The starting design was an antibody Fv that sat across acidic strands and loops of a bacterial DUF4314 domain-containing protein. All structures and outcomes described here were computed predictions, and none was tested experimentally.

Target: MSNKTSKFRPGDIVRVLNGVRDPDFQANIGGWSGKVEEVDLIEDGSWLYTIVWDQDTLSVAGDDYESECERNNLDFERIYLEEKDLELIIISGSDNNDSFLA

Starting design: VH: EVQLQESGPSLVKPSQTLSLTCSVTGDSITNGRWSWIRKFPGNKLEYMGYISSGGSTNYHPSLKSRISITRDTSKNQYYLQLNSVTTEDTATYYCARSSLLYWGQGTSVTVSS VL: DIVLTQSPATLSVTPGDSVSLSCRASQSVRIFLHWYQQKSHESPRLLIKYISQSLSGIPSRFSGSGSGTDFTLSINSVETEDFGMYFCQQDHFKPSTFGGGTKLEIK

Folding the sequences together gives this model.
Amino acid sequence: MSNKTSKFRPGDIVRVLNGVRDPDFQANIGGWSGKVEEVDLIEDGSWLYTIVWDQDTLSVAGDDYESECERNNLDFERIYLEEKDLELIIISGSDNNDSFLA
Amino acid sequence: EVQLQESGPSLVKPSQTLSLTCSVTGDSITNGRWSWIRKFPGNKLEYMGYISSGGSTNYHPSLKSRISITRDTSKNQYYLQLNSVTTEDTATYYCARSSLLYWGQGTSVTVSS
Amino acid sequence: DIVLTQSPATLSVTPGDSVSLSCRASQSVRIFLHWYQQKSHESPRLLIKYISQSLSGIPSRFSGSGSGTDFTLSINSVETEDFGMYFCQQDHFKPSTFGGGTKLEIK
């Protein structure tokens, strides 16, 4: 039961760990942040997170990232990452509930 | 549980604007991705576009010049506008949420003079 | 756009038969391939997401498999309630696209 609980939940704000690269064209996305939109358990037993980039990240990513995504027919506002590539951003008080219900 | 309900006209004349409403209960439309999909006669499905949790939109390239997806978060509704319709826009229109797990029941729209 | 080719277009079976429905993508869509059922006068219903992940409430006789460009929906021992249309969808590349569907009908 508990071994099926994801570390993050929809609505959580997460940051990409340093050194992580975009899985489709290897852009450096370490330090980028966004909101978890969806959490899915996939066949290999890992958790897949749909992350919507926040506006600060989109500004930092800039036109180059957007153009590369468009060239590849990919959504530039959203990415799919595994649990090992992410950390929770702890915002004072109300945002410390990462151990709550899965 | 999330429920979606389409509403709007069932008959629209060519060159007019098709306007549909999706009313959502059971979750806020600021959570997840909210889509419009249509099914043509002959059972072909087309993903028309979506409005994201943050309010940004993404549209099918063939529709980009005449489609608009908007929302009213206070009413928990989102909308489809499709300008300059032709008989080729005759279809059943569905609203749907993220991963297309939740669908409305669909509304049949005929474009005819 | 990514083309999803479903075959066969129509599959006529007797209840109790086991069947496989094919979906082939024009290029790799990685794991972002989903399966839907649509019965007459109903909305589509998500059966399988990410190739093989069954949704809560979906009968265990439905299973998905495949990788990259070749995907299969399997139905073990078709029941009378299973007749209808089946669609695959890719959601890796935009625009998201659907296959042309397979009609599962009673022989």
């Amino acid at each position: 039961m508990s071994n099926k609980t994801s570390k993050f939940r929809p609505g959580d704000i997460v940051r990409v760990l340093n050194g992580v690269r975009d899985p489709d064209f290897q852009a450096n996305i370490g330090g980028w942040s966004g909101k978890v939109e969806e959490v899915d358990l996939i066949e290999d037993g890992s958790w897949l997170y749909t992350i919507v980039w926040d506006q600060d990240t989109l500004s930092v990513a800039g036109d180059d990232y957007e153009s590369e995504c468009e060239r590849n027919n990919l959504d530039f506002e959203r990415i799919y990452l595994e649990e090992k590539d992410l950390e929770l951003i702890i915002i004072s008080g109300s945002d410390n509930n990462d151990s709550f219900l899965a | 549980e999330v429920q979606l309900q389409e509403s709007g006209p069932s008959l629209v004349k060519p060159s007019q604007t098709l306007s549909l409403t999706c009313s959502v209960t059971g979750d806020s439309i600021t959570n997840g991705r909210w889509s419009w999909i249509r099914k043509f006669p002959g059972n072909k499905l087309e993903y028309m576009g979506y409005i994201s949790s943050g309010g940004s939109t993404n549209y099918h390239p063939s529709l980009k010049s005449r489609i608009s997806i908007t929302r009213d978060t206070s009413k928990n509704q989102y909308y489809l506008q499709l300008n300059s319709v032709t008989t080729e826009d005759t279809a059943t229109y569905y609203c749907a949420r993220s991963s297309l797990l939740y669908w409305g029941q669909g509304t049949s729209v005929t474009v005819s003079s | 756009d990514i083309v999803l080719t479903q075959s066969p277009a129509t599959l006529s079976v007797t209840p109790g038969d086991s069947v496989s429905l094919s979906c082939r993508a024009s290029q790799s869509v990685r794991i972002f391939l989903h399966w839907y059922q649509q019965k007459s006068h109903e909305s589509p219903r998500l059966l399988i997401k990410y190739i093989s992940q069954s949704l809560s409430g979906i009968p265990s006789r439905f299973s998905g498999s495949g990788s990259g460009t070749d995907f299969t929906l399997s139905i073990n021992s078709v029941e009378t309630e299973d007749f209808g249309m089946y669609f695959c969808q890719q959601d890796h590349f935009k625009p998201s696209t659907f296959g042309g569907g397979t009609k599962l009908e009673i022989k």

Numbering is sequential along each chain. Binder residues carry the label VH or VL, and unlabelled residues belong to the target.

VL Lys49 formed salt bridges with Glu38 and Asp40, while VL Tyr50 lay against Asp40, Ile42 and Leu48. VL Phe32 met Tyr80, VL Arg30 paired with Asp24, and CDR-L3 covered Asn73 to Asp75. VH supplied hydrogen bonds to Glu38, Asp75, Glu77 and Arg78.

Candidate 1 carried VH S56R+L101Q. VH Ser56 had hydrogen-bonded to Glu77, whereas VH Leu101 had no persistent contact. With these mutations, the complex was predicted to be more stable, and the candidate became the working design. VH Arg56 rested against Glu77, and VH Gln101 made no lasting contact. Added positive charge may have suited the acidic surface, but neither mutation could be credited alone.

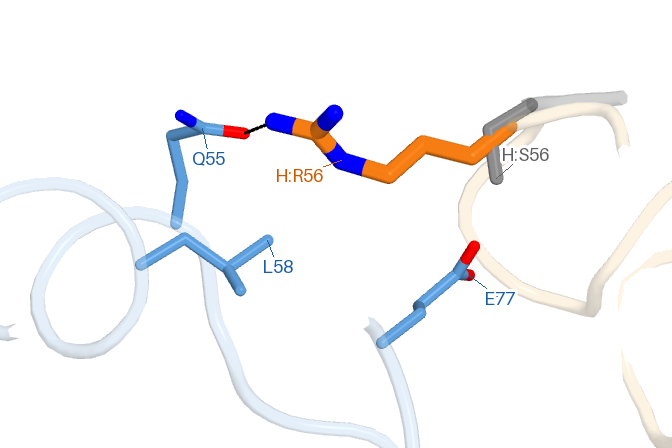
VH S56R is shown with Gln55, Leu58 and Glu77, with the old side chain gray, the new one orange and target residues blue. Dashes in these pictures mark polar contacts in a single prediction; the description keeps to bonds found in a majority of the models.

Candidate 2 combined VH N31R+Y50T with VL Y50W+Q53Y. VH Asn31 had grazed Lys35, and VH Tyr50 had hydrogen-bonded to Asp75. VL Tyr50 had covered Asp40, Ile42 and Leu48, and VL Gln53 had touched Leu41. For predicted binding, the set was highly detrimental. No reliable pose emerged, so contacts could not explain the loss.

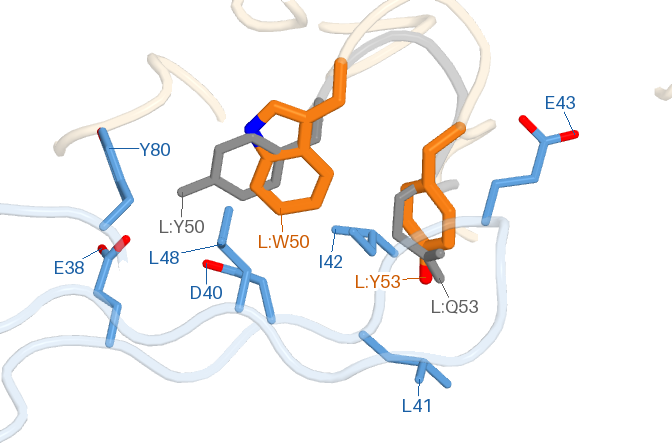
VL Y50W+Q53Y is shown with Asp40, Leu41, Ile42 and Leu48.

Candidate 3 introduced VH S98N in CDR-H3, where serine had only brushed Glu38. When it was applied, contact with the target was expected to strengthen, and the mutation was kept. VH Asn98 lay against both Glu37 and Glu38, and VH Arg33 gained a salt bridge to Glu37. The somewhat longer amide probably fitted a space beside the glutamates that serine had left open.

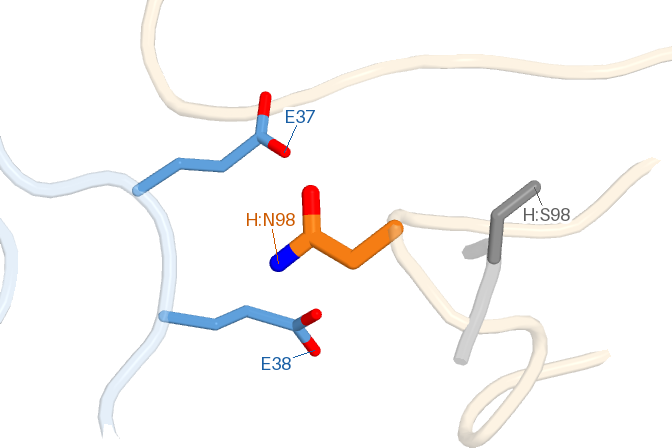
VH S98N is shown with Glu37 and Glu38.

Candidate 4 was VH R33D + VL K49R. VH Arg33 had paired with Glu37 while lying near the like-charged Arg78, and VL Lys49 had bridged Glu38 and Asp40. The model indicated a much weaker interface, and the pair was dropped. VH Asp33 formed a salt bridge with Arg78 but lost Glu37 and approached Asp75, while VL Arg49 bridged only Asp40. Relieving one repulsion apparently did not repay a new one and the lost ion pairs.

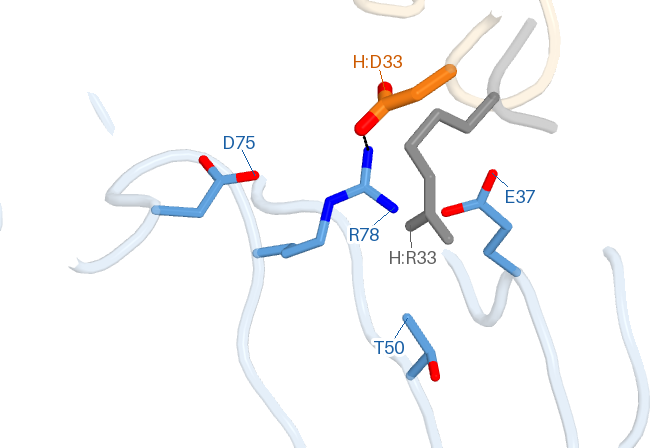
VH R33D is shown with Glu37, Thr50, Asp75 and Arg78.

Candidate 5 joined VH R56S to VL Q53Y+D91K+F93R. VH Arg56 had contacted Leu58, Phe76 and Glu77. VL Gln53 had touched Leu41, VL Asp91 had paired with Arg78, and VL Phe93 had covered Asn73 and Leu74. This variant was predicted to bind far less tightly than the working design. Its pose was unresolved, although placing lysine opposite Arg78 was one plausible cause.

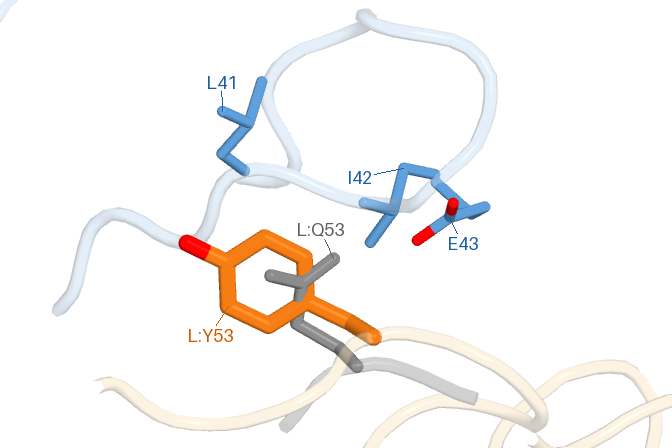
VL Q53Y is shown with Leu41, Ile42 and Glu43.

Candidate 6 carried VH N98R + VL K94R. VH Asn98 had contacted Glu37 and Glu38, and VL Lys94 had lain along Asn73 and Leu74. With both mutations, the modelled complex was less stable, and neither was kept. VL Arg94 gained a salt bridge to Glu70 and a hydrogen bond to the Leu74 backbone, but VH Arg98 only skimmed Glu37 and Glu38. Fit may have mattered more than charge at that VH position.

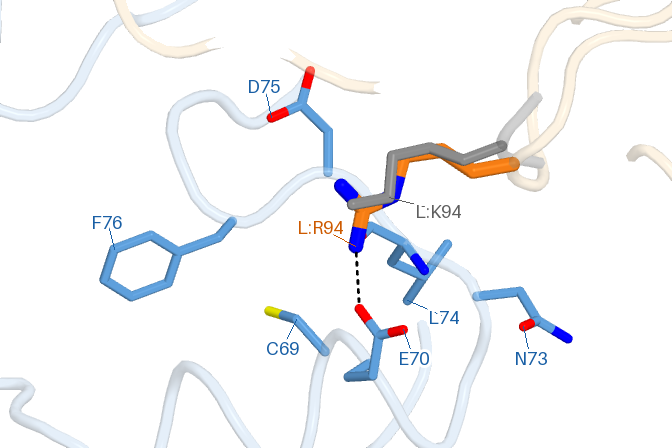
VL K94R is shown with Glu70, Asn73, Leu74 and Asp75.

Candidate 7 was VH S99I + VL F93I. VH Ser99 had hydrogen-bonded to Glu38 through both backbone and side chain, and VL Phe93 had rested on Asn73 and Leu74. The pair was strongly detrimental to computed binding. The binder could not be placed with confidence, so loss of the serine hydroxyl remained only a possible explanation.

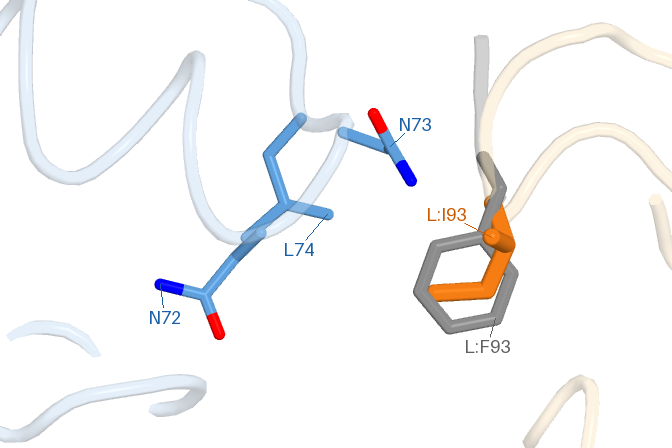
VL F93I is shown with Asn72, Asn73 and Leu74.

Candidate 8, VL F32M+F93L, replaced the ring facing Tyr80 and the ring facing Asn73 and Leu74. Once these were exchanged, binding was expected to persist about unchanged, and the working design stayed as it was. Both new side chains kept the same partners, suggesting that nonpolar contact sufficed here without an aromatic ring.

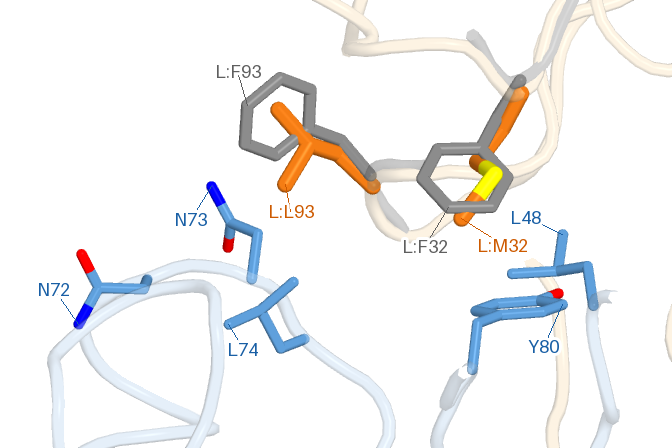
VL F32M+F93L is shown with Leu48, Asn73, Leu74 and Tyr80.

Candidate 9 combined VH G32L+Y50W+R56H with VL Q53H. VH Gly32 had grazed Glu37, VH Tyr50 had bonded to Asp75, VH Arg56 had met Leu58, Phe76 and Glu77, and VL Gln53 had touched Leu41. According to the model, the set weakened the interface. VH Leu32 reached Glu37 and VL His53 bonded to the Leu41 backbone. However, VH Trp50 scarcely met Asp75, VH His56 disengaged, and VH Arg33 switched from Glu37 to Asp75. These losses probably outweighed the gains.

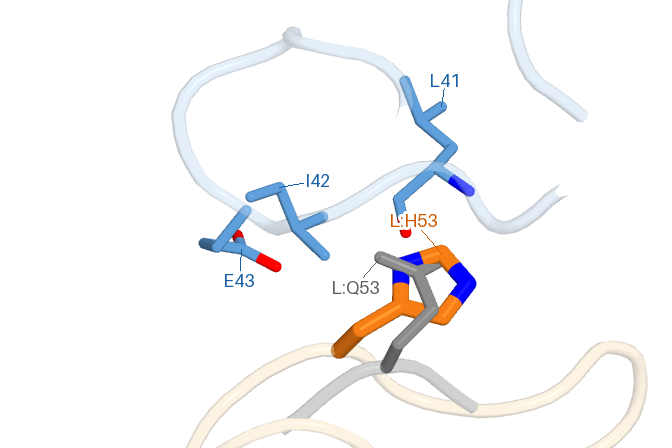
VL Q53H is shown with Leu41, Ile42 and Glu43.

Candidate 10 carried VH S53M + VL H92R. VH Ser53 had made marginal contact with Val52, as had VL His92 with Asp24, Asn73 and Leu74. The prediction was that this variant might well bind more tightly than the working design, which it replaced. VH Met53 settled against Lys35, Glu37 and Val52, and VL Arg92 formed a salt bridge with Asp24. Either the added packing or the ion pair could have been responsible.

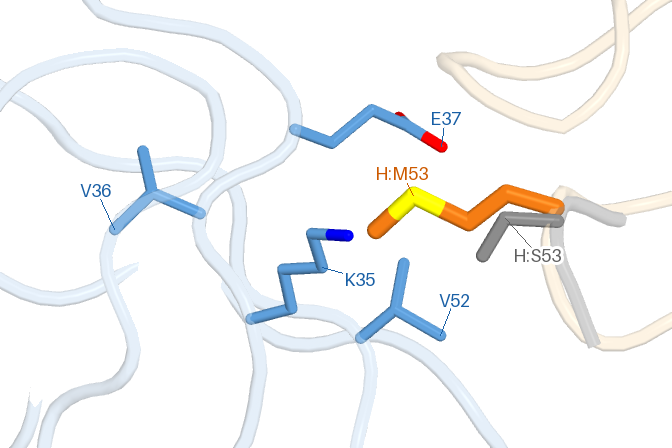
VH S53M is shown with Lys35, Val36, Glu37 and Val52.

Candidate 11 joined VH N31D+S52K+G54S to VL K94L. VH Asn31 had lacked a steady partner, VH Ser52 had hydrogen-bonded to Glu77, VH Gly54 had brushed Glu77, and VL Lys94 had contacted Asn73 and Leu74. With these mutations, the complex was computed to be more stable, and all were carried forward. VH Lys52 bridged Asp75 and Glu77, VH Ser54 bonded to Glu77, and VH Asp31 grazed Lys35. VL Leu94 kept a backbone hydrogen bond to Asn73 and reached Asp75, while VH Arg33 added a salt bridge to Glu38. Better pairing with the acidic loop was a likely contributor, though no mutation was isolated.

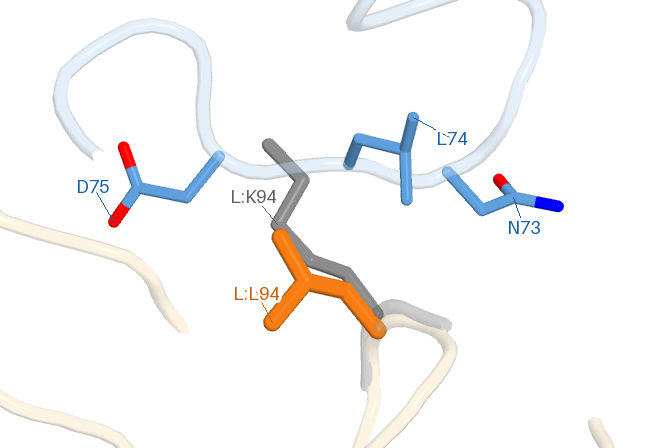
VL K94L is shown with Asn73, Leu74 and Asp75.

Candidate 12 was the reversion VH R56S. By then, the arginine had paired with Glu66 and lain against Phe76. For predicted binding, the mutation was roughly neutral, and arginine was retained. VH Ser56 recovered its hydrogen bond to Glu77, which perhaps offset the lost contacts.

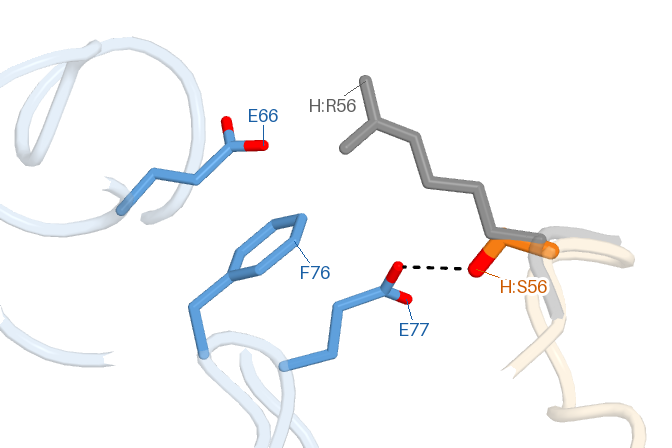
VH R56S is shown with Glu66, Phe76 and Glu77.

Candidate 13 carried VL F32P+Y50W. VL Phe32 had met Tyr80, and VL Tyr50 had covered Asp40, Ile42 and Leu48. When both mutations were applied, contact was expected to weaken greatly. The new residues kept those partners, and VL Trp50 added Tyr80 and a hydrogen bond to Asp40, yet VH Arg33 lost its salt bridges to Glu37 and Glu38. The larger ring or the proline may have shifted how the Fv sat.

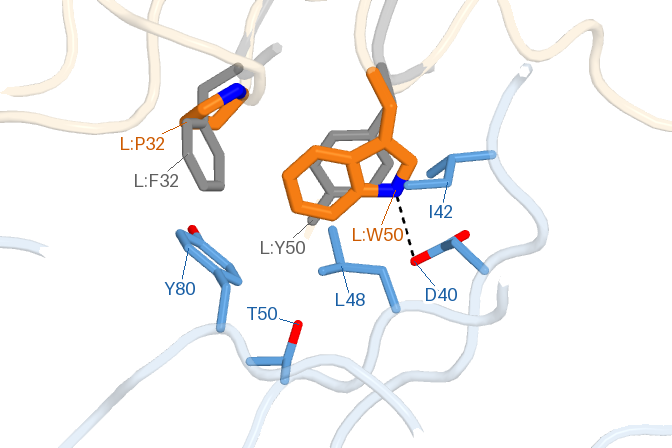
VL F32P+Y50W is shown with Asp40, Ile42, Leu48 and Tyr80.

Candidate 14 was VH N98P + VL S52P. VH Asn98 had lain against Glu37 and Glu38, and VL Ser52 had skimmed Glu43. The model reported a weaker interface. VL Pro52 contacted Glu43, but VH Pro98 left the target and VH Arg33 lost both salt bridges. New contacts to Glu37 from VH Gly32, and to Glu38 from VH Arg97 and VH Leu100, apparently did not compensate.

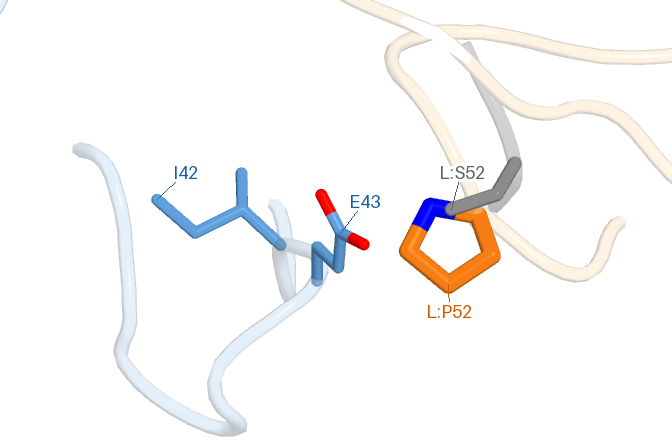
VL S52P is shown with Ile42 and Glu43.

Candidate 15 combined VH N98S with VL Y50W+F93Y+L94V. VH Asn98 had contacted Glu37 and Glu38, and VL Tyr50 had covered Asp40, Ile42 and Leu48. VL Phe93 and VL Leu94 had together spanned Asn73 to Asp75. The variant was predicted to bind much less tightly than the working design. VL Trp50 again reached Tyr80 and VL Tyr93 kept its partners, but VH Ser98 hardly met the glutamates and VL Val94 retained only its backbone bond. VH Arg33 again lost its salt bridges, a probable part of the cost.

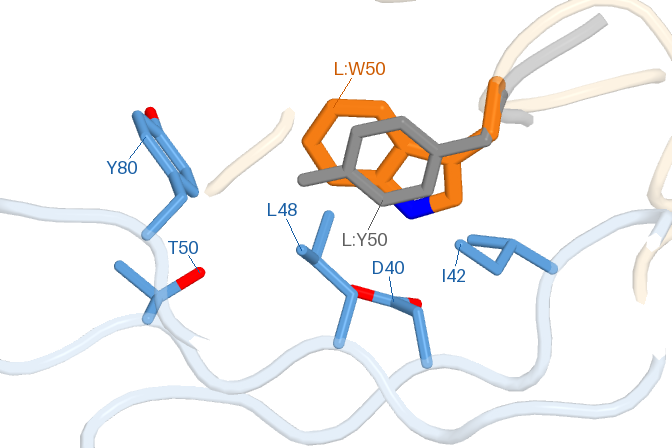
VL Y50W is shown with Asp40, Ile42, Leu48 and Tyr80.

Candidate 11 was the best design overall, with a confidently modelled interface and far better predicted binding than the start. It carried VH N31D+S52K+S53M+G54S+S56R+S98N+L101Q and VL H92R+K94L.

Final design: VH: EVQLQESGPSLVKPSQTLSLTCSVTGDSITDGRWSWIRKFPGNKLEYMGYIKMSGRTNYHPSLKSRISITRDTSKNQYYLQLNSVTTEDTATYYCARNSLQYWGQGTSVTVSS VL: DIVLTQSPATLSVTPGDSVSLSCRASQSVRIFLHWYQQKSHESPRLLIKYISQSLSGIPSRFSGSGSGTDFTLSINSVETEDFGMYFCQQDRFLPSTFGGGTKLEIK

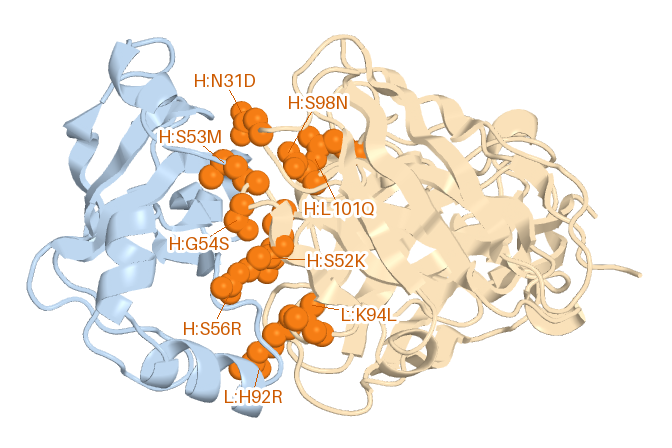
The final complex is shown with the target pale blue, the binder pale orange and side chains that differ from the start as orange spheres.

The predictions favored positive side chains placed directly against the target's carboxylates: VH Arg33 at Glu37 and Glu38, VH Lys52 at Asp75 and Glu77, VL Lys49 at Glu38 and Asp40, and VL Arg30 and VL Arg92 at Asp24. They also favored a compact amide at VH Asn98, the only gain traced to a single mutation. Hydroxyls at VH Tyr50, VH Ser54 and VH Ser99 supplied hydrogen bonds, while VH Met53, VL Tyr50 and VL Leu94 covered nonpolar patches. VL Phe32 and VL Phe93 tolerated methionine and leucine, respectively, and VH Arg56 tolerated serine.

The predictions disfavored every candidate that separated VH Arg33 from Glu37, replaced VH Asn98 or VH Tyr50, or introduced VL Y50W, VL Q53Y or a CDR proline, although each of these carried several mutations. Extra bulk or charge was best avoided wherever it disturbed the contacts around Glu37 and Glu38.